Nanobody substitutions at an archease surface

The starting design is a nanobody modelled with its CDR3 loop lying along a strand and a neighbouring helix of an archease domain-containing protein from Saccharopolyspora rectivirgula. All structures and outcomes here are predictions, with no experiment behind them.

Target: MSEGFRLLPHTADVRFEAWGPTREACLAQAVRAFTATFAEVSGAHPDQRRSVVLDAEQDEQLLLAALDELVFLLDTEDAVPVDVSAERTDGGALLQLWTTSVRVLRSTGAAPKAVSLHGLQFSRENDEWRCSVTLDV

Starting nanobody: QVQLQESGGGLVQAGGSLRLSCAASAAIFKNYAMGWYRQAPGKERAAAAAALGNGEPVAADSVKGRFTISRDNAKNTVYLQMNSLKPEDTAVYYCAAIRDGPAYRAYWGQGTQVTVSS

A model of the two together, with the target as the first chain:
Amino acid sequence: MSEGFRLLPHTADVRFEAWGPTREACLAQAVRAFTATFAEVSGAHPDQRRSVVLDAEQDEQLLLAALDELVFLLDTEDAVPVDVSAERTDGGALLQLWTTSVRVLRSTGAAPKAVSLHGLQFSRENDEWRCSVTLDV
Amino acid sequence: QVQLQESGGGLVQAGGSLRLSCAASAAIFKNYAMGWYRQAPGKERAAAAAALGNGEPVAADSVKGRFTISRDNAKNTVYLQMNSLKPEDTAVYYCAAIRDGPAYRAYWGQGTQVTVSS
Repeated sequence: MSEGFRLLPHTADVRFEAWGPTREACLAQAVRAFTATFAEVSGAHPDQRRSVVLDAEQDEQLLLAALDELVFLLDTEDAVPVDVSAERTDGGALLQLWTTSVRVLRSTGAAPKAVSLHGLQFSRENDEWRCSVTLDV
Repeated sequence: QVQLQESGGGLVQAGGSLRLSCAASAAIFKNYAMGWYRQAPGKERAAAAAALGNGEPVAADSVKGRFTISRDNAKNTVYLQMNSLKPEDTAVYYCAAIRDGPAYRAYWGQGTQVTVSS
């Protein structure tokens, strides 16, 4: 199974799907998809690395916590991930985020203000992890 | 800078005092609950002083009355004042920033060594 993401059409907001062979690979692809909805990442140089521990009892809550932290970083620091790794922990996951200023990236869409709970999905299907996310822009 | 940076650790005689500092970014300091944890050799990491909440710090029983947490909002810094130190206080001390949202999120400092000699 490969891993990856694609952007989905939406009339009012931005949506994406992501997938991977593990929960953590899928989570990492969702992080990559987040920035890709509004900025060009190719060739970007990170200026900071951040390590964030995510604790969640449910996989969907884990995904929501990760993406909500990305919205927080964008809103409070103008920082966006341009690279990521995710590792499983006993309580959820450890994310490593390599971030840069959104101001140095070429804009390709509207910056998200929030992660919508509507249609949020994160689960394993046929030995593949998949998620669906809607971002309020 | 977004990282948590601890300082102020070192070697001290029993009965002495140390003050640890943890500087954070303005965004973290403003939006996360700050606290101090410690990990003694061969033990799990445990709270030394509780995260700052509604103003009342909560300290572990073993350090109650000896350790005091405080903040300097102008410097985005929290402090752990440690008095009447004992050899059993020897540990790596960690600053943590914790946010309760849809699920817990936390940033941890690298840790600073405190060694208390007899």

Numbering is sequential along each chain, not an antibody scheme. Binder Tyr104 and Ala106 form backbone hydrogen bonds with Asp55 and Val53 of the target strand. Binder Arg99, Arg105 and Tyr107 engage the helix's acidic patch, Asp68 and Glu69, while CDR1 rests on target Phe72 and Glu77. Every substitution is in the binder, and each variant is compared with the template, the best design so far.

Q: What does Y32S+A106Y do?

A: It ranks far higher and becomes the template. In CDR1, Ser32 gives up the tyrosine's hydrogen bond to target Glu69 and its contact with Phe72. In CDR3, Tyr106 keeps the backbone bond to target Val53 and adds packing against Asp55. A ring covering the strand plausibly helps, though this pair cannot apportion the credit.

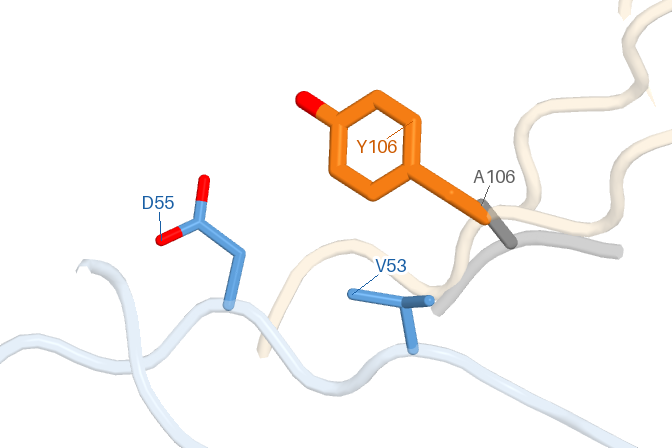
A106Y beside target Val53 and Asp55, with the old side chain gray, the new one orange and target residues blue. Only one of the repeated predictions is pictured each time, with dashes for its possible hydrogen bonds; the description keeps to bonds found in a majority of the models.

Q: How does Y104M fare?

A: The ranking is essentially unchanged, and the template stays. Methionine makes the same backbone hydrogen bond to target Asp55 as tyrosine, an interaction that needs no aromatic ring.

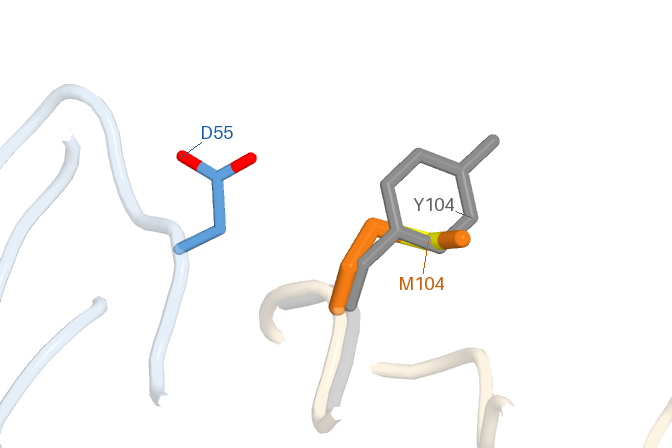
Y104M beside target Asp55.

Q: What follows from R99K+Y106A?

A: The predicted effect is strongly negative. In the template, Arg99 forms a salt bridge with target Glu69 and lies against Phe72, while binder Tyr106 covers target Asp55. The variant cannot be placed reliably, so its contacts are unknown and neither substitution can be singled out.

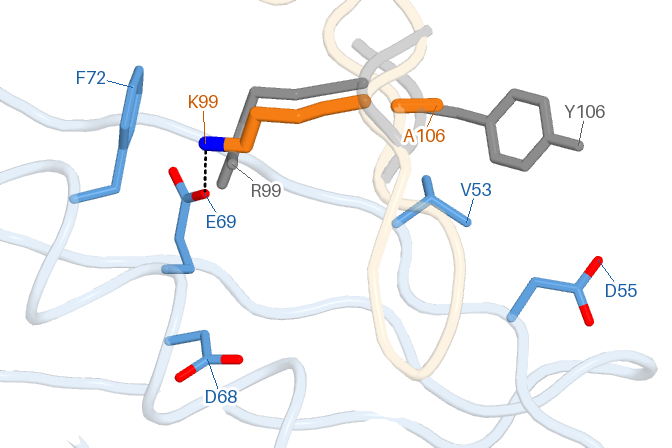
R99K+Y106A with target Val53, Asp55, Asp68, Glu69 and Phe72.

Q: What about P57T+Y104M?

A: This pair is predicted to boost binding, and both substitutions enter the template. Met104 retains the backbone bond to target Asp55. Since Y104M alone is neutral, the gain appears to depend on Thr57 in CDR2. Neither proline nor threonine there touches the target consistently, so contacts do not explain it.

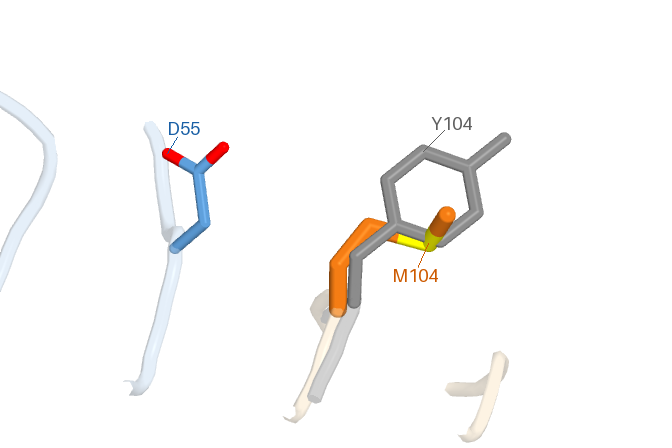
Y104M next to target Asp55.

Q: Where does A103V+Y106E rank?

A: Far lower. Template Ala103 sits against target Ala56, and binder Tyr106 against target Asp55, but no dependable binding arrangement emerges for the variant. Branched valine may crowd the loop, and glutamate may be repelled by the aspartate; either could contribute.

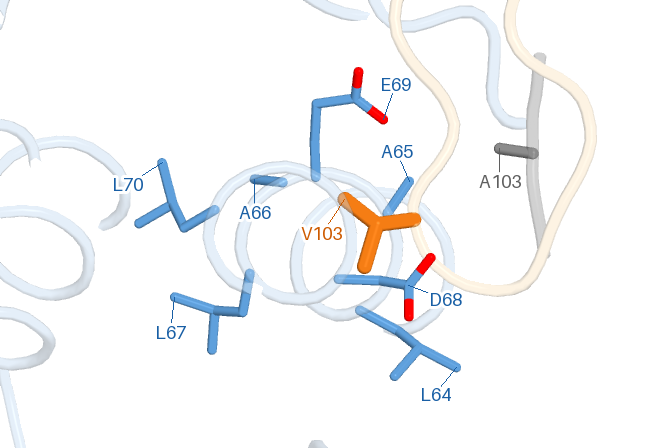
A103V, overlaid on the template's pose, with target residues Leu64 through Leu70.

Q: What happens with R99L+R105K?

A: It is predicted to diminish binding sharply. Both template arginines form salt bridges with target Asp68 and Glu69, whereas the variant's position on the target is uncertain. Leucine removes a charge, and lysine lacks arginine's broad, flat hydrogen-bonding group, so the acidic patch is probably less well matched.

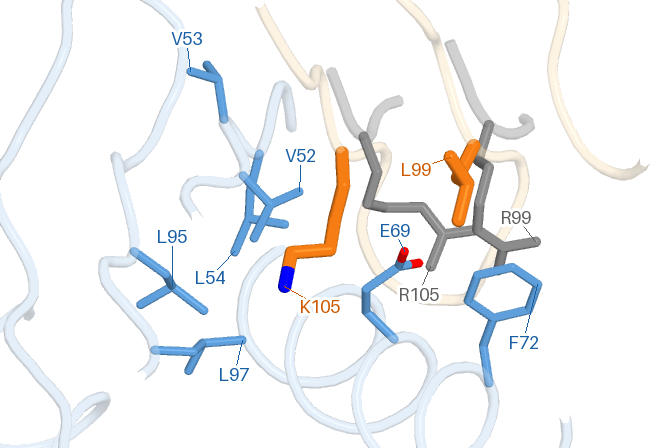
R99L+R105K, overlaid on the template's pose, with target residues including Val52, Leu54, Glu69 and Phe72.

Q: How does M104R+Y106A compare?

A: It ranks far lower. The backbone bonds to the strand survive, but Ala106 no longer covers target Asp55. Binder Arg99 also loses its salt bridge to target Asp68 and its packing against Glu69. Arg104 gains no salt bridge, despite lying beside an aspartate.

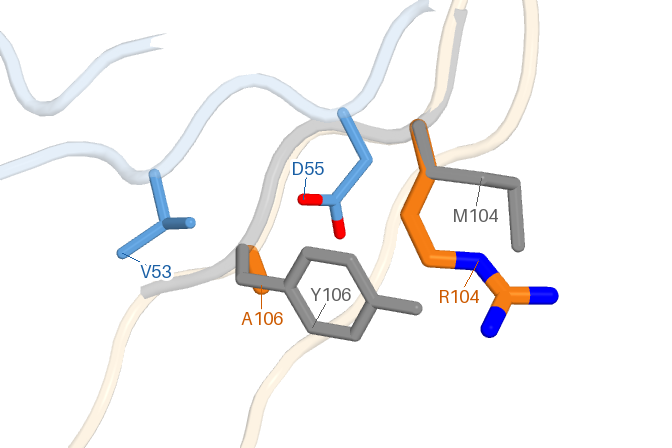
M104R+Y106A beside target Val53 and Asp55.

Q: What is the effect of Y106F?

A: The predicted effect is neutral, so Tyr106 stays. Phenylalanine preserves the backbone bond to target Val53 and the packing against Asp55, suggesting that the hydroxyl is dispensable. Elsewhere, binder Arg99 and Arg105 shed some helix contacts, while framework Gln3 gains a hydrogen bond to the backbone of target Ser51.

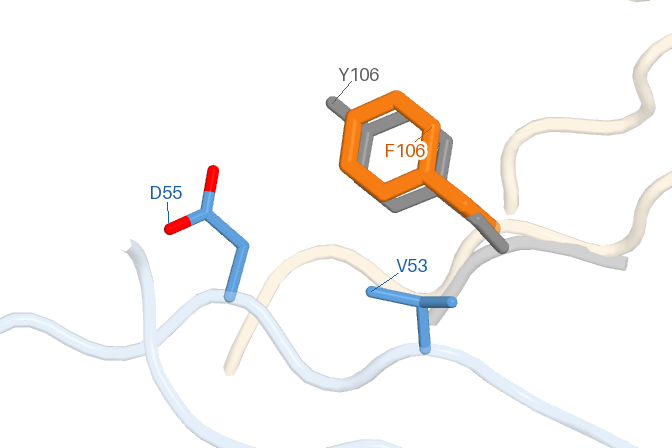
Y106F beside target Val53 and Asp55.

Q: And Y106A by itself?

A: This variant ranks lower. Alanine keeps the backbone bond to target Val53 but loses the packing against Asp55, and a new bond from binder Gln3 to target Ser51 evidently does not compensate. This isolates the value of the side chain at 106. The larger drop with M104R+Y106A suggests that Arg104 adds its own cost in that pairing.

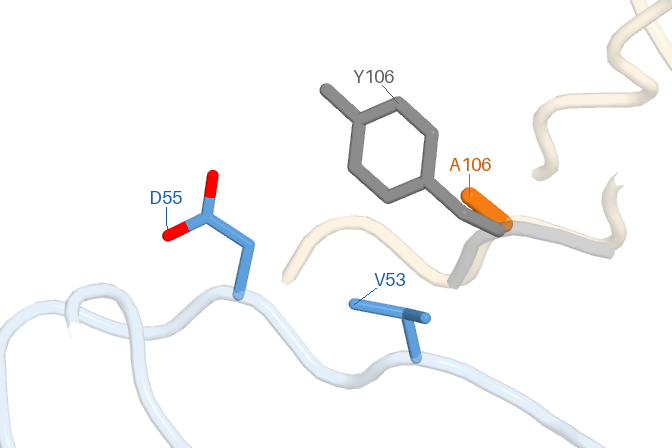
Y106A beside target Val53 and Asp55.

Q: What comes of P102N+Y106W?

A: The predicted effect is negative. Binder Pro102 rests on target Leu64 and Ala65; asparagine keeps the leucine contact and adds hydrogen bonds with target Gln61 and Asp68. Trp106 trades packing against target Asp55 for a hydrogen bond, and binder Arg99 loses its bridge to target Asp68. New polar contacts must repay the cost of displacing water, and these may not make up for what is lost.

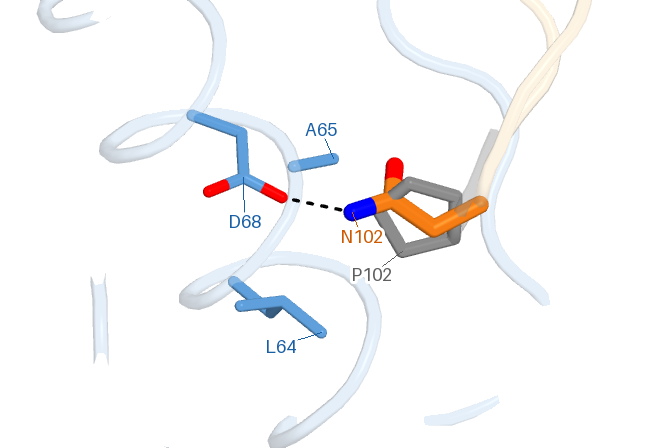
P102N with target Leu64, Ala65 and Asp68.

Q: How does R99G fare?

A: It is predicted to diminish binding greatly. Glycine removes the side chain that bridges target Asp68 and Glu69 and leans on Phe72, and the nanobody no longer settles into a trustworthy position. As a lone substitution, it points to Arg99 as an anchor, though added loop flexibility may contribute.

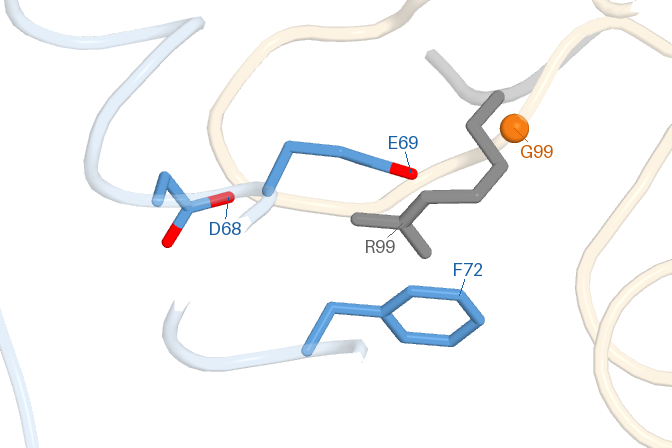
R99G, overlaid on the template's pose, with target Asp68, Glu69 and Phe72.

Q: What does A103G do?

A: It ranks higher and is carried into the template. Alanine presses against target Ala56, whereas glycine only grazes target Asp55, Ala56, Gln61 and Ala65. Binder Pro102 also leaves target Ala65. Contacts alone do not explain the gain; perhaps glycine lets the loop turn with less strain or crowding, which would also fit the result for the pair containing Val103.

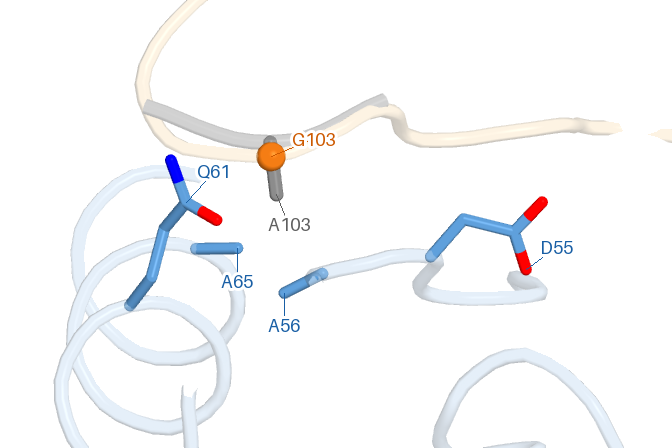
A103G among target Asp55, Ala56, Gln61 and Ala65.

Q: Where does N31Y+G53P rank?

A: About level with the template, which is retained. Binder Asn31 touches target Phe72, and tyrosine extends that contact to Thr76. Binder position 53, in CDR2, makes no lasting contact before or after. The added surface brings no evident net benefit.

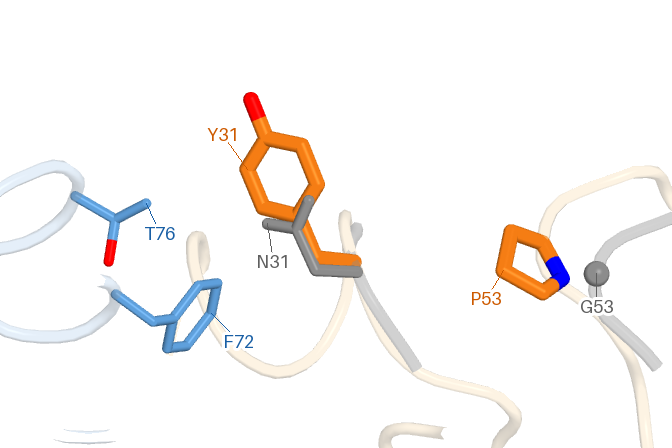
N31Y+G53P with target Phe72 and Thr76.

Q: What about N31Y+E56S?

A: Here the predicted effect is negative. Tyr31 touches only target Phe72, as asparagine does, and binder position 56 has no steady contact in either form. Binder Ala27 gains packing, but Arg99 and Arg105 stop packing against target Glu69, and Arg105 loses its hydrogen bond to the backbone of target Ala65. The cost may be indirect, and its source is unresolved.

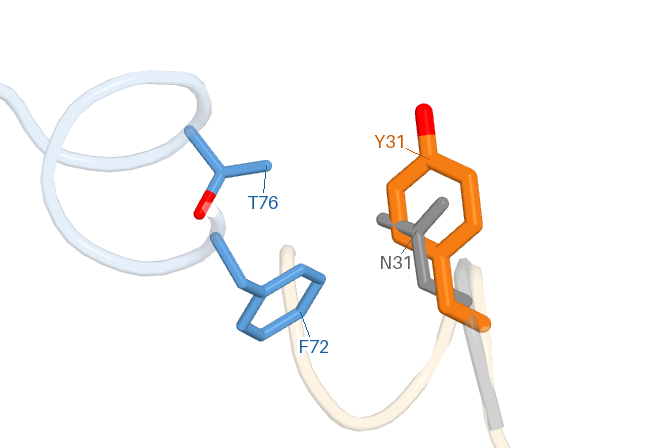
N31Y beside target Phe72 and Thr76.

Q: How does A27Y+R99H compare?

A: The pair ranks far lower. Tyr27 keeps the contact with target Glu77 and adds Thr76. His99 still touches target Phe72, but offers only a hydrogen bond to Glu69 in place of arginine's salt bridges. Binder Arg105 also loses its bridge to target Asp68. Histidine, shorter and mostly uncharged, probably suits this patch poorly, in keeping with R99G.

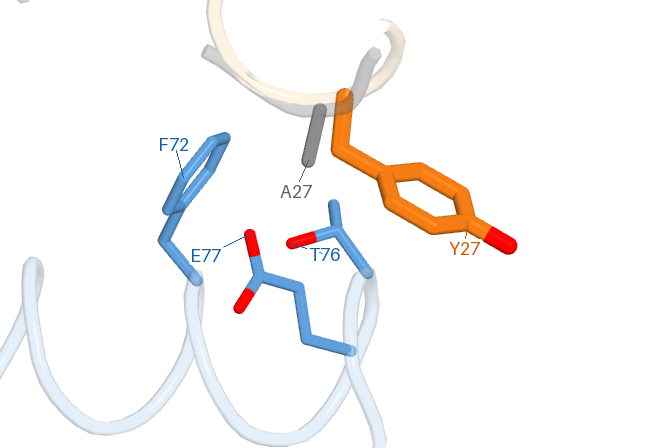
A27Y with target Phe72, Thr76 and Glu77.

Q: What happens with N31Q+R105K?

A: It is predicted to diminish binding. Gln31 merely brushes target Phe72, where asparagine rests against it. Lys105 keeps arginine's contacts with target Val52, Leu54, Ala65 and Asp68 but loses those with Glenn69. Lysine's smaller tip may be unable to span both acids, although the CDR1 substitution could share the blame.

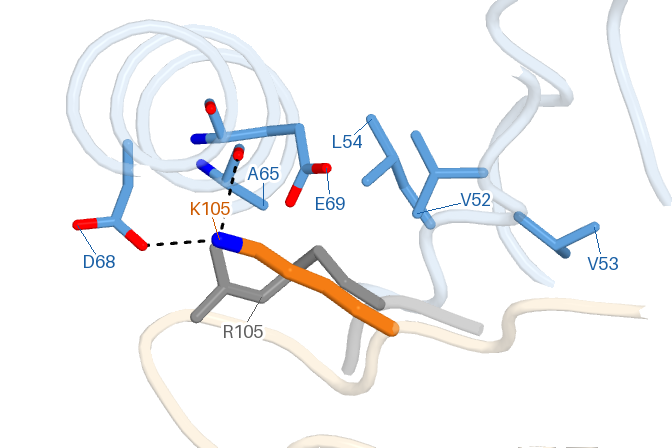
R105K with target Val52, Val53, Leu54, Ala65, Asp68 and Glu69.

The best design overall carries Y32S+P57T+A103G+Y104M+A106Y. It ranks far higher than the start, and its interface is predicted with moderate confidence.

Final nanobody: QVQLQESGGGLVQAGGSLRLSCAASAAIFKNSAMGWYRQAPGKERAAAAAALGNGETVAADSVKGRFTISRDNAKNTVYLQMNSLKPEDTAVYYCAAIRDGPGMRYYWGQGTQVTVSS

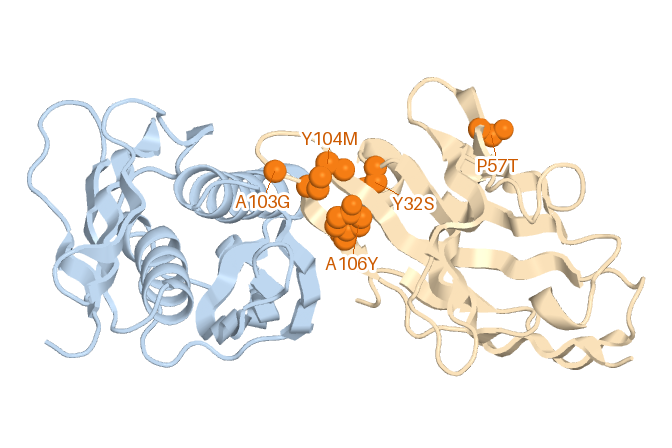
The final complex, with the target pale blue, the binder pale orange and side chains that differ from the start as orange spheres.

For this target, the predictions favor a CDR3 that pairs with the strand while presenting arginines to the acidic helix. Binder Arg99 and Arg105 bridge target Asp68 and Glu69, with the direct evidence strongest for Arg99. Binder Tyr107 also bonds to target Glu69, though it is never varied, and binder Pro102 rests on target Leu64. Along the strand, binder positions 104 and 106 supply backbone hydrogen bonds: 104 accepts tyrosine or methionine, and 106 does best with tyrosine or phenylalanine over target Asp55. Glycine at binder position 103 and threonine at 57 are also favored, for less certain reasons.

The predictions argue against replacing either arginine or trimming binder position 106 to alanine. Asn102, Val103, Arg104, Glu106 and Trp106 in the binder are suspect, though each appears only in a pair. Larger CDR1 side chains show no net gain in the combinations tried, so the predicted priority is to preserve CDR3's hold on the strand and the acidic patch.